The target is the HicB-like antitoxin of toxin-antitoxin system domain-containing protein from Burkholderia ambifaria.

Target sequence: MSTIMEFPIAIHKDDGSVYGVTVPDIPGVHSWGETIEDAIKNTGVAIASHVKTLIDLGEDAGFTCSTIEELAGKPDYAGAVWALVKVDIPVSRMTGNLKS

Starting nanobody, numbered sequentially: EVQLVESGGGLVQPGGSLRLSCAASGRTSSIIYQGWFRQAPGQEREFVALIDWDGSRKDYSDSAKGRFTISRDNAKNTVYLQMNSLKPEDTGVYFCAARSLNRRFKFYWGQGTQVTVSS

This is the structural model for those sequences.
């Protein structure tokens, strides 16, 4: 059983490159895409893969999802374009004893 | 800081092959992904290939798919681009680029290596 979580992602691009993506609530996840749409899709895959790896290793996969409002005012994210990415996360590993 | 030095460019006939190398130095442990971009005279720099730090994800532009292979050797802090079946349209300066944890919004760029494909 799983639950859908929505992670804010910060999308950025320098000239002559690809869109880079930062996931503030999961610092170990980074991604990129040639378009904003690809960047969003690829980041959803990257988050899901990261969570699966944590679960396969027996690690804690619990996350807290920030709001875009909380993050967008921070200087580190100035100029970013924001999106929300929905990821299906197994409940039994997300917050310890929670199940669905 | 991260420094990037490209090598392996040159003149090659259509259908030929080249292997580009990008040696990284400095704070290489902070690199999260890196790869190659290219620029022909009078055109915008364009994406060629990217590889993440552990090699688990590789992306290629449509023009590179099936012909180019990106790889990495972490012991040497070096990323490679194997370019096969080269076409005149592949001519340009090839830049190595790296994204780092401490500079998320900008790539570090190398100086570039010239690739010329002509008969």
């Amino acid at each position: 059983m799983s639950t859908i979580m929505e992670f804010p992602i910060a999308i950025h691009k320098d000239d002559g490159s690809v869109y880079g993506v930062t996931v503030p609530d999961i610092p170990g996840v980074h991604s990129w895409g040639e378009t904003i749409e690809d960047a969003i899709k690829n980041t959803g895959v990257a988050i899901a893969s990261h969570v699966k790896t944590l679960i396969d290793l027996g690690e804690d996969a619990g996350f807290t999802c920030s709001t875009i409002e909380e993050l967008a005012g921070k200087p580190d994210y100035a100029g970013a374009v924001w999106a929300l990415v929905k990821v299906d996360i197994p409940v039994s590993r997300m917050t310890g004893n929670l199940k669905s | 800081e991260v420094q990037l030095v490209e090598s392996g460019g040159g003149l090659v006939q259509p259908g030929g092959s080249l292997r580009l190398s990008c040696a990284a130095s400095g704070r290489t442990s902070s690199i999260i992904y890196q790869g190659w971009f290219r620029q022909a005279p009078g055109q915008e720099r364009e994406f060629v290939a990217l590889i993440d730090w552990d090699g688990s994800r590789k992306d290629y532009s449509d023009s590179a798919k099936g012909r180019f292979t990106i790889s990495r050797d972490n012991a040497k802090n070096t990323v490679y681009l194997q370019m096969n079946s080269l076409k005149p349209e592949d001519t340009g300066v090839y830049f190595c680029a790296a994204r780092s944890l401490n500079r998320r919004f900008k790539f570090y760029w190398g100086q570039g290596t010239q690739v010329t494909v002509s008969s």

All structures and outcomes here are computed predictions, not laboratory measurements.

Step 1 makes Phe105→His/Phe107→Gly in CDR3, and binding is likely to be far poorer. In the parent, here the starting design, Phe105 rests against target His12 and Tyr77. Phe107 lies on target Ser17 and Val18 and hydrogen-bonds through its backbone to target Asp14. The variant cannot be placed reliably, perhaps because both edits give up nonpolar surface.

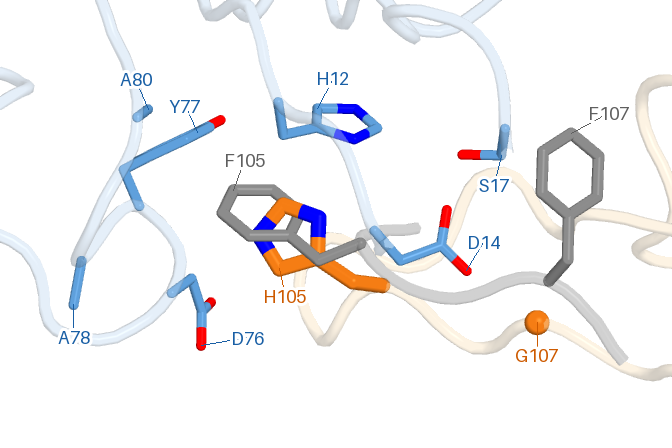
Phe105→His/Phe107→Gly is laid onto the parent's pose near target His12, Ser17 and Tyr77, with old side chains gray, new ones orange and target residues blue. Here and below, any dashes link polar atoms that lie close in one sampled model; a bond that most other predictions lack is treated as absent in the text.

In step 2, Ile32→Val/Asp52→Arg sends predicted affinity sharply down. The parent's Ile32, in CDR1, contacts target His30, and its Asp52, in CDR2, contacts target Trp32. One edit shortens a side chain while the other adds length and reverses a charge. No dependable complex emerges, and their effects cannot be separated.

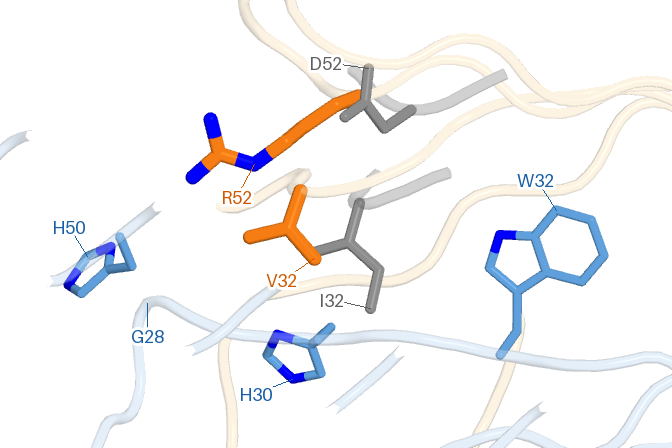
Ile32→Val/Asp52→Arg is shown with target His30 and Trp32.

With Phe107→Asn in step 3, modelled binding appears greatly diminished. The variant has no well-defined pose. Asparagine could in principle keep the backbone hydrogen bond to target Asp14, so the likelier cause is the loss of a large nonpolar ring over target Ser17 and Val18.

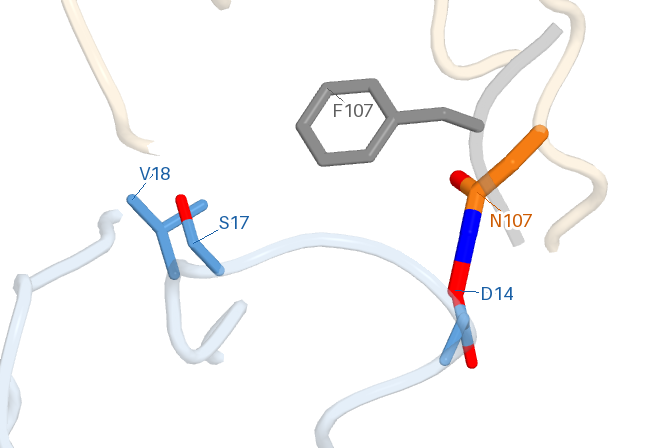
Phe107→Asn is shown with target Asp14, Ser17 and Val18.

In step 4, the Lys106→His form is predicted to bind better than the parent. This CDR3 position still lies against target Asp14, but histidine adds a hydrogen bond, which its less flexible side chain may hold more readily than lysine. Elsewhere, binder Arg104 gains a salt bridge to target Asp76, while binder Arg99 loses one to target Asp14. The variant becomes the parent.

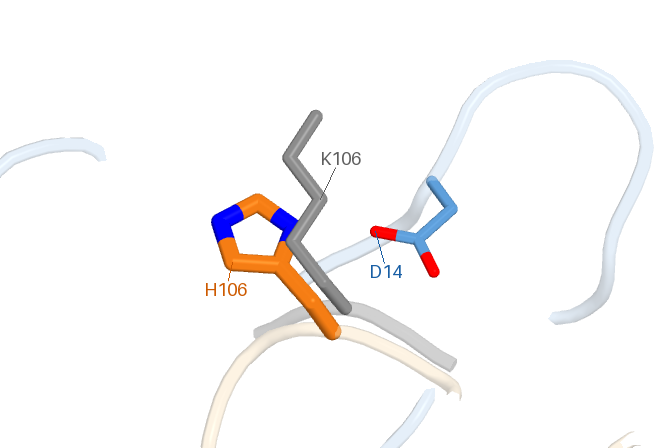
Lys106→His is shown with target Asp14.

If Leu50→Ile/Phe107→Tyr is made, as in step 5, binding is likely to be much poorer. The parent's Leu50, in CDR2, contacts target Val18 and Trp32, and its Phe107 also covers that valine. Moving a branch point and adding a hydroxyl are modest changes, but both border the same nonpolar patch, and the pair yields no trustworthy pose.

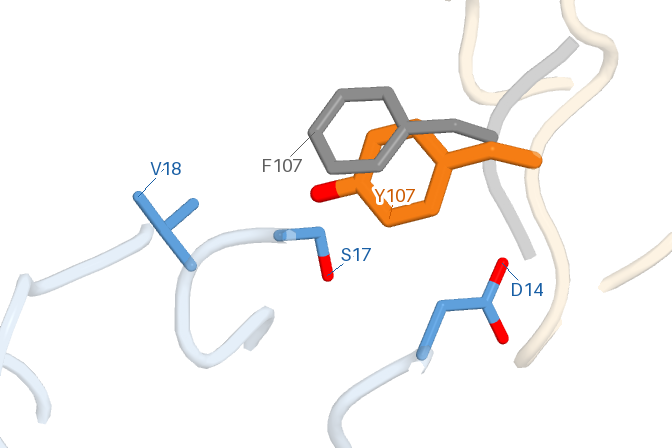
Phe107→Tyr is shown with target Asp14, Ser17 and Val18.

Step 6 introduces Tyr33→Phe in CDR1, and predicted affinity falls steeply. The ring stays against target Trp32 without its hydroxyl, while the salt bridge from binder Arg104 to target Asp76 disappears. These contacts do not readily explain so large a drop.

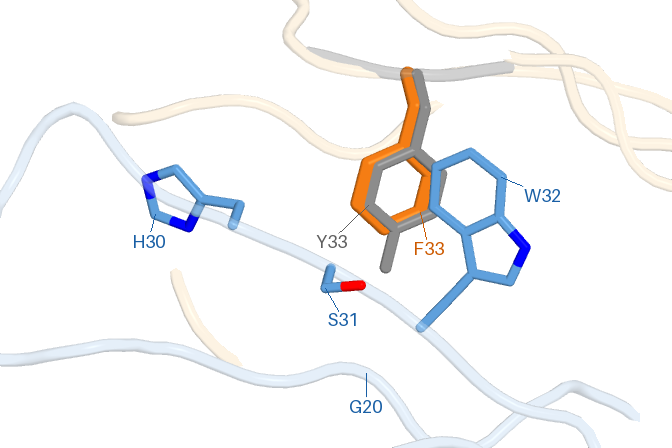
Tyr33→Phe is shown with target His30, Ser31 and Trp32.

In the presence of Arg104→Asn/Phe105→Glu, step 7, computed binding appears much weaker. Binder position 104 loses its backbone hydrogen bond to target His12 and its salt bridge to target Asp76. Glu105 keeps contact with target His12 but leaves Asp76 and Tyr77, and binder Leu50 comes away from target Val18. Removing a positive charge and adding a negative one near an aspartate may both contribute.

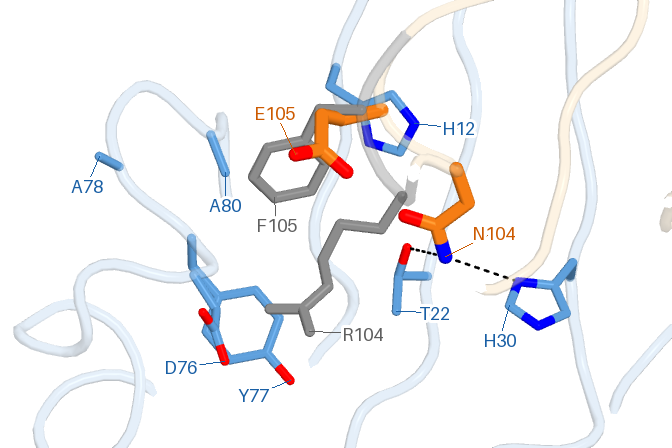
Arg104→Asn/Phe105→Glu is shown with target His12, Asp76 and Tyr77.

The Tyr33→Val/His106→Arg form of step 8 is predicted to perform far worse than the parent. It removes the binder's ring beside target Trp32 and the histidine bonded to target Asp14. Arginine could pair with an aspartate, but no convincing complex forms, and either edit may be responsible.

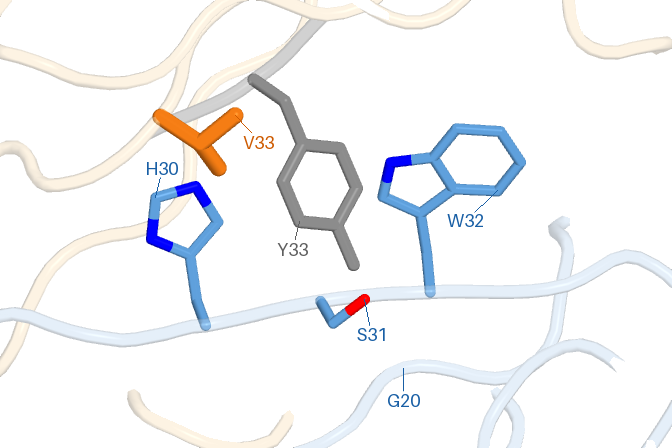
Tyr33→Val is shown with target His30 and Trp32.

Step 9 makes Ile32→Leu/Arg104→Pro, and binding is likely to be better. Leu32 maintains the contact with target His30. Pro104 keeps the backbone hydrogen bond to target His12 and gives up the salt bridge to target Asp76, which is evidently dispensable here. Around target His30, binder Tyr33 gains a contact and Asp52 a hydrogen bond, while Leu101 moves away. A stiffer CDR3 or a better fit around that histidine could explain the gain, and both edits are carried forward.

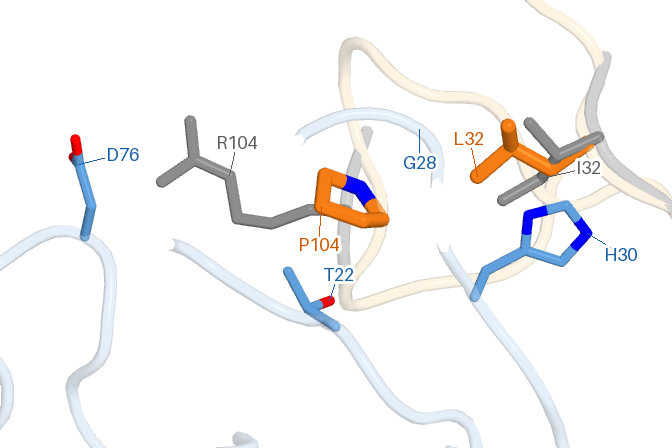
Ile32→Leu/Arg104→Pro is shown with target Thr22, His30 and Asp76.

For Tyr33→Trp/Arg57→Ser in step 10, predicted affinity is down by a wide margin. The parent's Tyr33 touches target His30 and Trp32. Its Arg57, in CDR2, hydrogen-bonds to target Ser31 and the backbone of target Trp32, and also lies against that tryptophan. The variant's placement is uncertain, possibly because the larger ring crowds the site or serine cannot match arginine's reach.

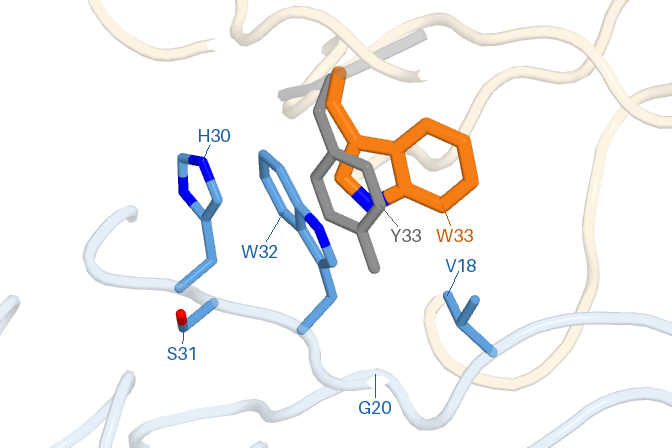
Tyr33→Trp is laid onto the parent's pose near target His30, Ser31 and Trp32.

With Pro104→His in step 11, modelled binding appears diminished. The backbone hydrogen bond to target His12 is lost, and the new histidine only grazes target Thr22. Arginine and proline both supported that bond, which suggests that the value of this position lies partly in how it sets the loop's backbone.

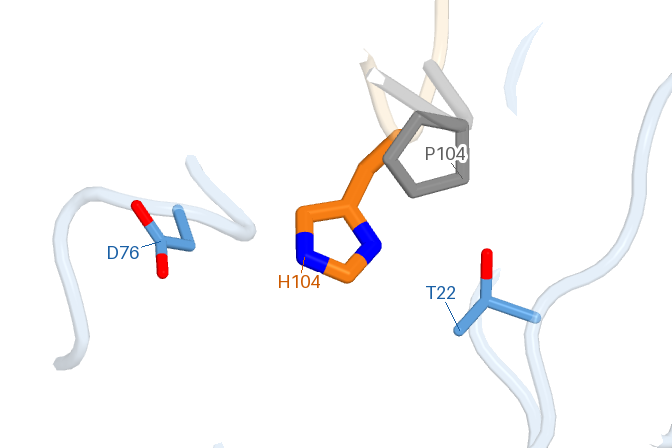
Pro104→His is shown with target Thr22 and Asp76.

In step 12, the Tyr33→Lys/Leu50→Ile form is expected to bind far worse than the parent. Both binder positions normally contact target Trp32, with Tyr33 also reaching target His30 and Leu50 target Val18. No reliable pose is found. A flexible, charged lysine is plausibly a poor substitute for a ring here, although Leu50→Ile also appeared in the large loss at step 5.

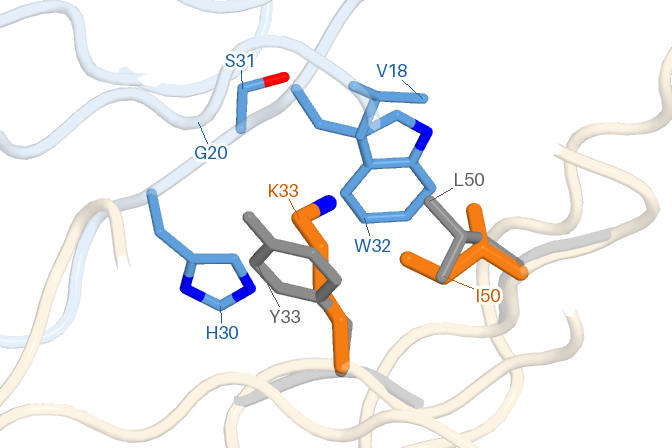
Tyr33→Lys/Leu50→Ile is laid onto the parent's pose near target Val18, His30 and Trp32.

If Leu32→Ile/Gln34→Met is made in CDR1, as in step 13, binding is likely to be poorer. The restored isoleucine still meets target His30, and neither side chain at binder position 34 makes a lasting target contact. However, binder Asp52 loses its hydrogen bond to target His30, and Leu50 its contact with target Val18. The effect therefore seems indirect and could stem from either edit.

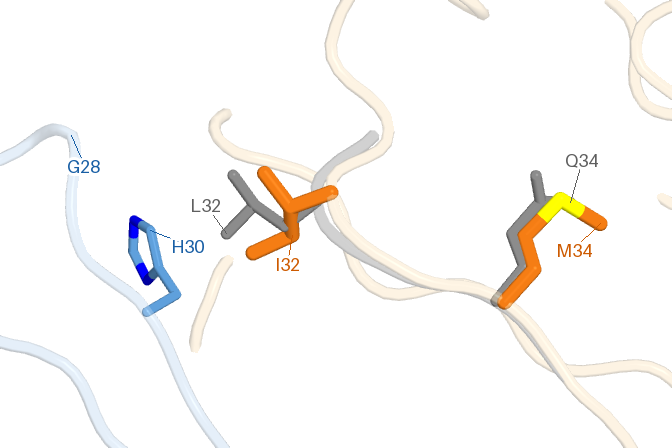
Leu32→Ile/Gln34→Met is shown with target Gly28 and His30.

Step 14 introduces Leu101→Trp/Phe107→Tyr in CDR3, and predicted affinity drops heavily. The parent's Leu101 only brushes target Gly28, whereas its Phe107 engages target Asp14, Ser17 and Val18. As in step 5, a variant carrying Tyr107 has no settled pose. This casts suspicion on the hydroxyl, though the bulky tryptophan may also interfere.

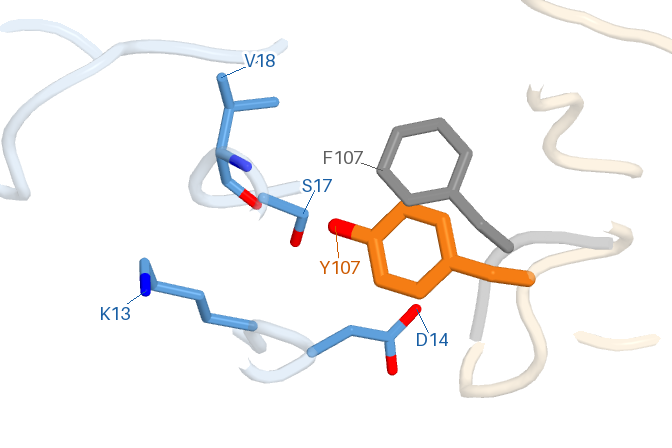
Phe107→Tyr is laid onto the parent's pose near target Asp14, Ser17 and Val18.

In the presence of Tyr33→Phe/Phe105→Leu, step 15, computed binding appears enhanced. Phe33 retains target His30 and Trp32, and Leu105 retains target His12, Tyr77 and Ala80, so an aliphatic side chain suffices there. Binder Arg99 moves its hydrogen bond from target His12 to Thr22, and the Pro104 backbone also bonds to that threonine. Binder Leu32 gains target Gly28, while Asp52 leaves target Trp32.

The smaller leucine may let CDR3 settle differently. Tyr33→Phe alone caused a large predicted loss in step 6, so its effect appears to depend on the residues around it. Both edits enter the parent.

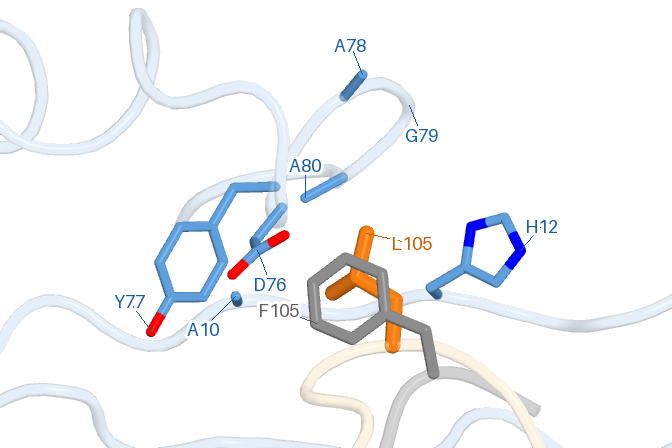
Phe105→Leu is shown with target His12, Tyr77 and Ala80.

The Leu50→Phe form of step 16 is predicted to perform much worse than the parent. Leucine fits against target Val18 and Trp32, whereas the phenylalanine variant cannot be positioned with confidence. Together with the two isoleucine variants, this suggests that the site selects for shape as well as nonpolar character.

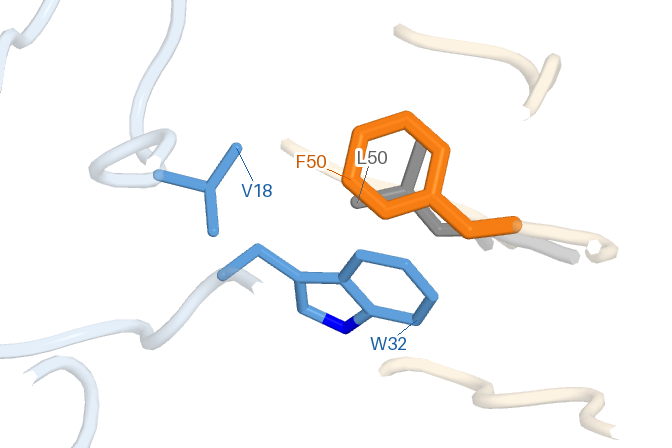
Leu50→Phe is shown with target Val18 and Trp32.

Step 17 makes Asp52→Glu/Arg99→Thr, and binding is likely to be far poorer. The parent's Asp52 hydrogen-bonds to target His30, and its Arg99, in CDR3, lies over target Gly20 and bonds to Thr22. No credible complex results. Glutamate may overshoot its partner, and threonine may be too short to reach.

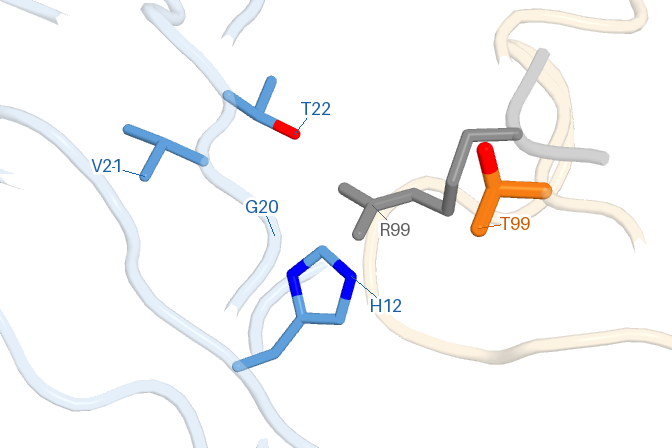
Arg99→Thr is shown with target Gly20 and Thr22.

For Asp52→Pro/Pro104→Thr in step 18, predicted affinity is far lower. Pro52 cannot supply the hydrogen bond to target His30 and only skims target Trp32. Thr104 keeps the backbone bond to target Thr22 but loses proline's packing against Thr22, Asp76 and Tyr77. Binder Leu32 also loses its backbone bond to target His30, so two parts of the interface thin out together.

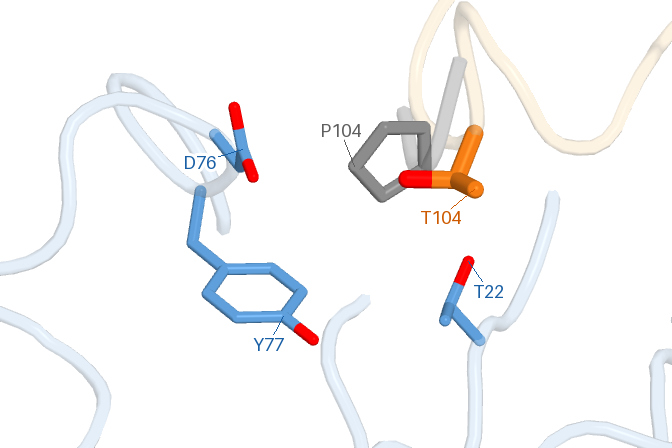
Pro104→Thr is shown with target Thr22, Asp76 and Tyr77.

With Phe33→Arg/Asp59→Glu in step 19, modelled binding appears severely diminished. The parent's Phe33 rests on target His30 and Trp32, and its Asp59, in CDR2, both touches and hydrogen-bonds to that tryptophan. The variant has no dependable pose, perhaps because replacing a ring with a charge and lengthening the acid disturb the same site.

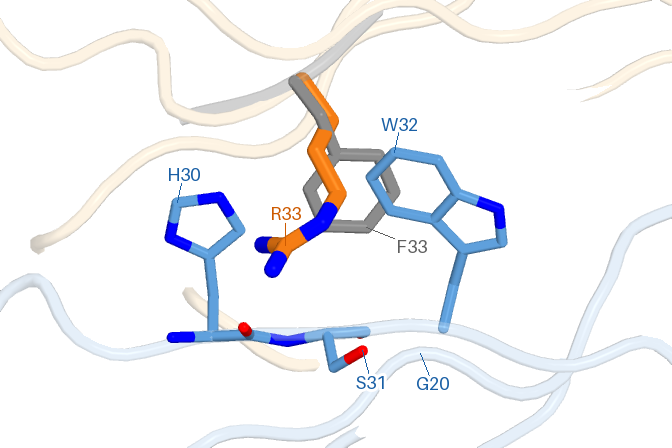
Phe33→Arg is laid onto the parent's pose near target His30 and Trp32.

The best design overall comes from step 15 and carries Ile32→Leu/Tyr33→Phe/Arg104→Pro/Phe105→Leu/Lys106→His. It has a confidently modelled interface and is predicted to bind far better than the starting nanobody.

Final sequence: EVQLVESGGGLVQPGGSLRLSCAASGRTSSILFQGWFRQAPGQEREFVALIDWDGSRKDYSDSAKGRFTISRDNAKNTVYLQMNSLKPEDTGVYFCAARSLNRPLHFYWGQGTQVTVSS

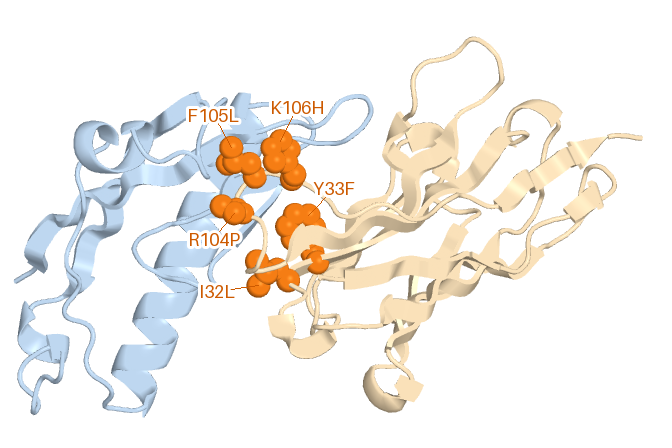
The final complex is shown with the target pale blue, the binder pale orange and side chains that differ from the start as orange spheres.

The predictions favor closely fitted nonpolar side chains over target Ser17, Val18 and Trp32. Binder Phe107 and Leu50 are the clearest cases, since a single edit at either causes a large predicted loss. Framework residues Phe37, Phe47 and Trp109 help cover target Ser17 and Val18, and framework Arg45 bonds to the backbone of target Asp15, though none of these is tested.

Around target His30 and Trp32, the favored binder has Leu32, a single aromatic ring at position 33, and hydrogen bonds from Asp52, Arg57 and Asp59. In CDR3, it has His106 bonded to target Asp14, Arg99 and the Pro104 backbone bonded to target Thr22, and nonpolar Leu105 against target His12, Tyr77 and Ala80. Of these choices, only His106 and Pro104 are directly supported by single edits. Salt bridges appear less important, as two are lost in steps that improve predicted binding.

The predictions disfavor small or polar replacements for binder Phe107, a bulkier residue at 50 and histidine at 104. Evidence from paired edits also argues, less firmly, against Tyr107, Ile50, Glu105, a small, charged or oversized residue at 33, and changes to the reach of the polar side chains at 52, 57, 59 and 99.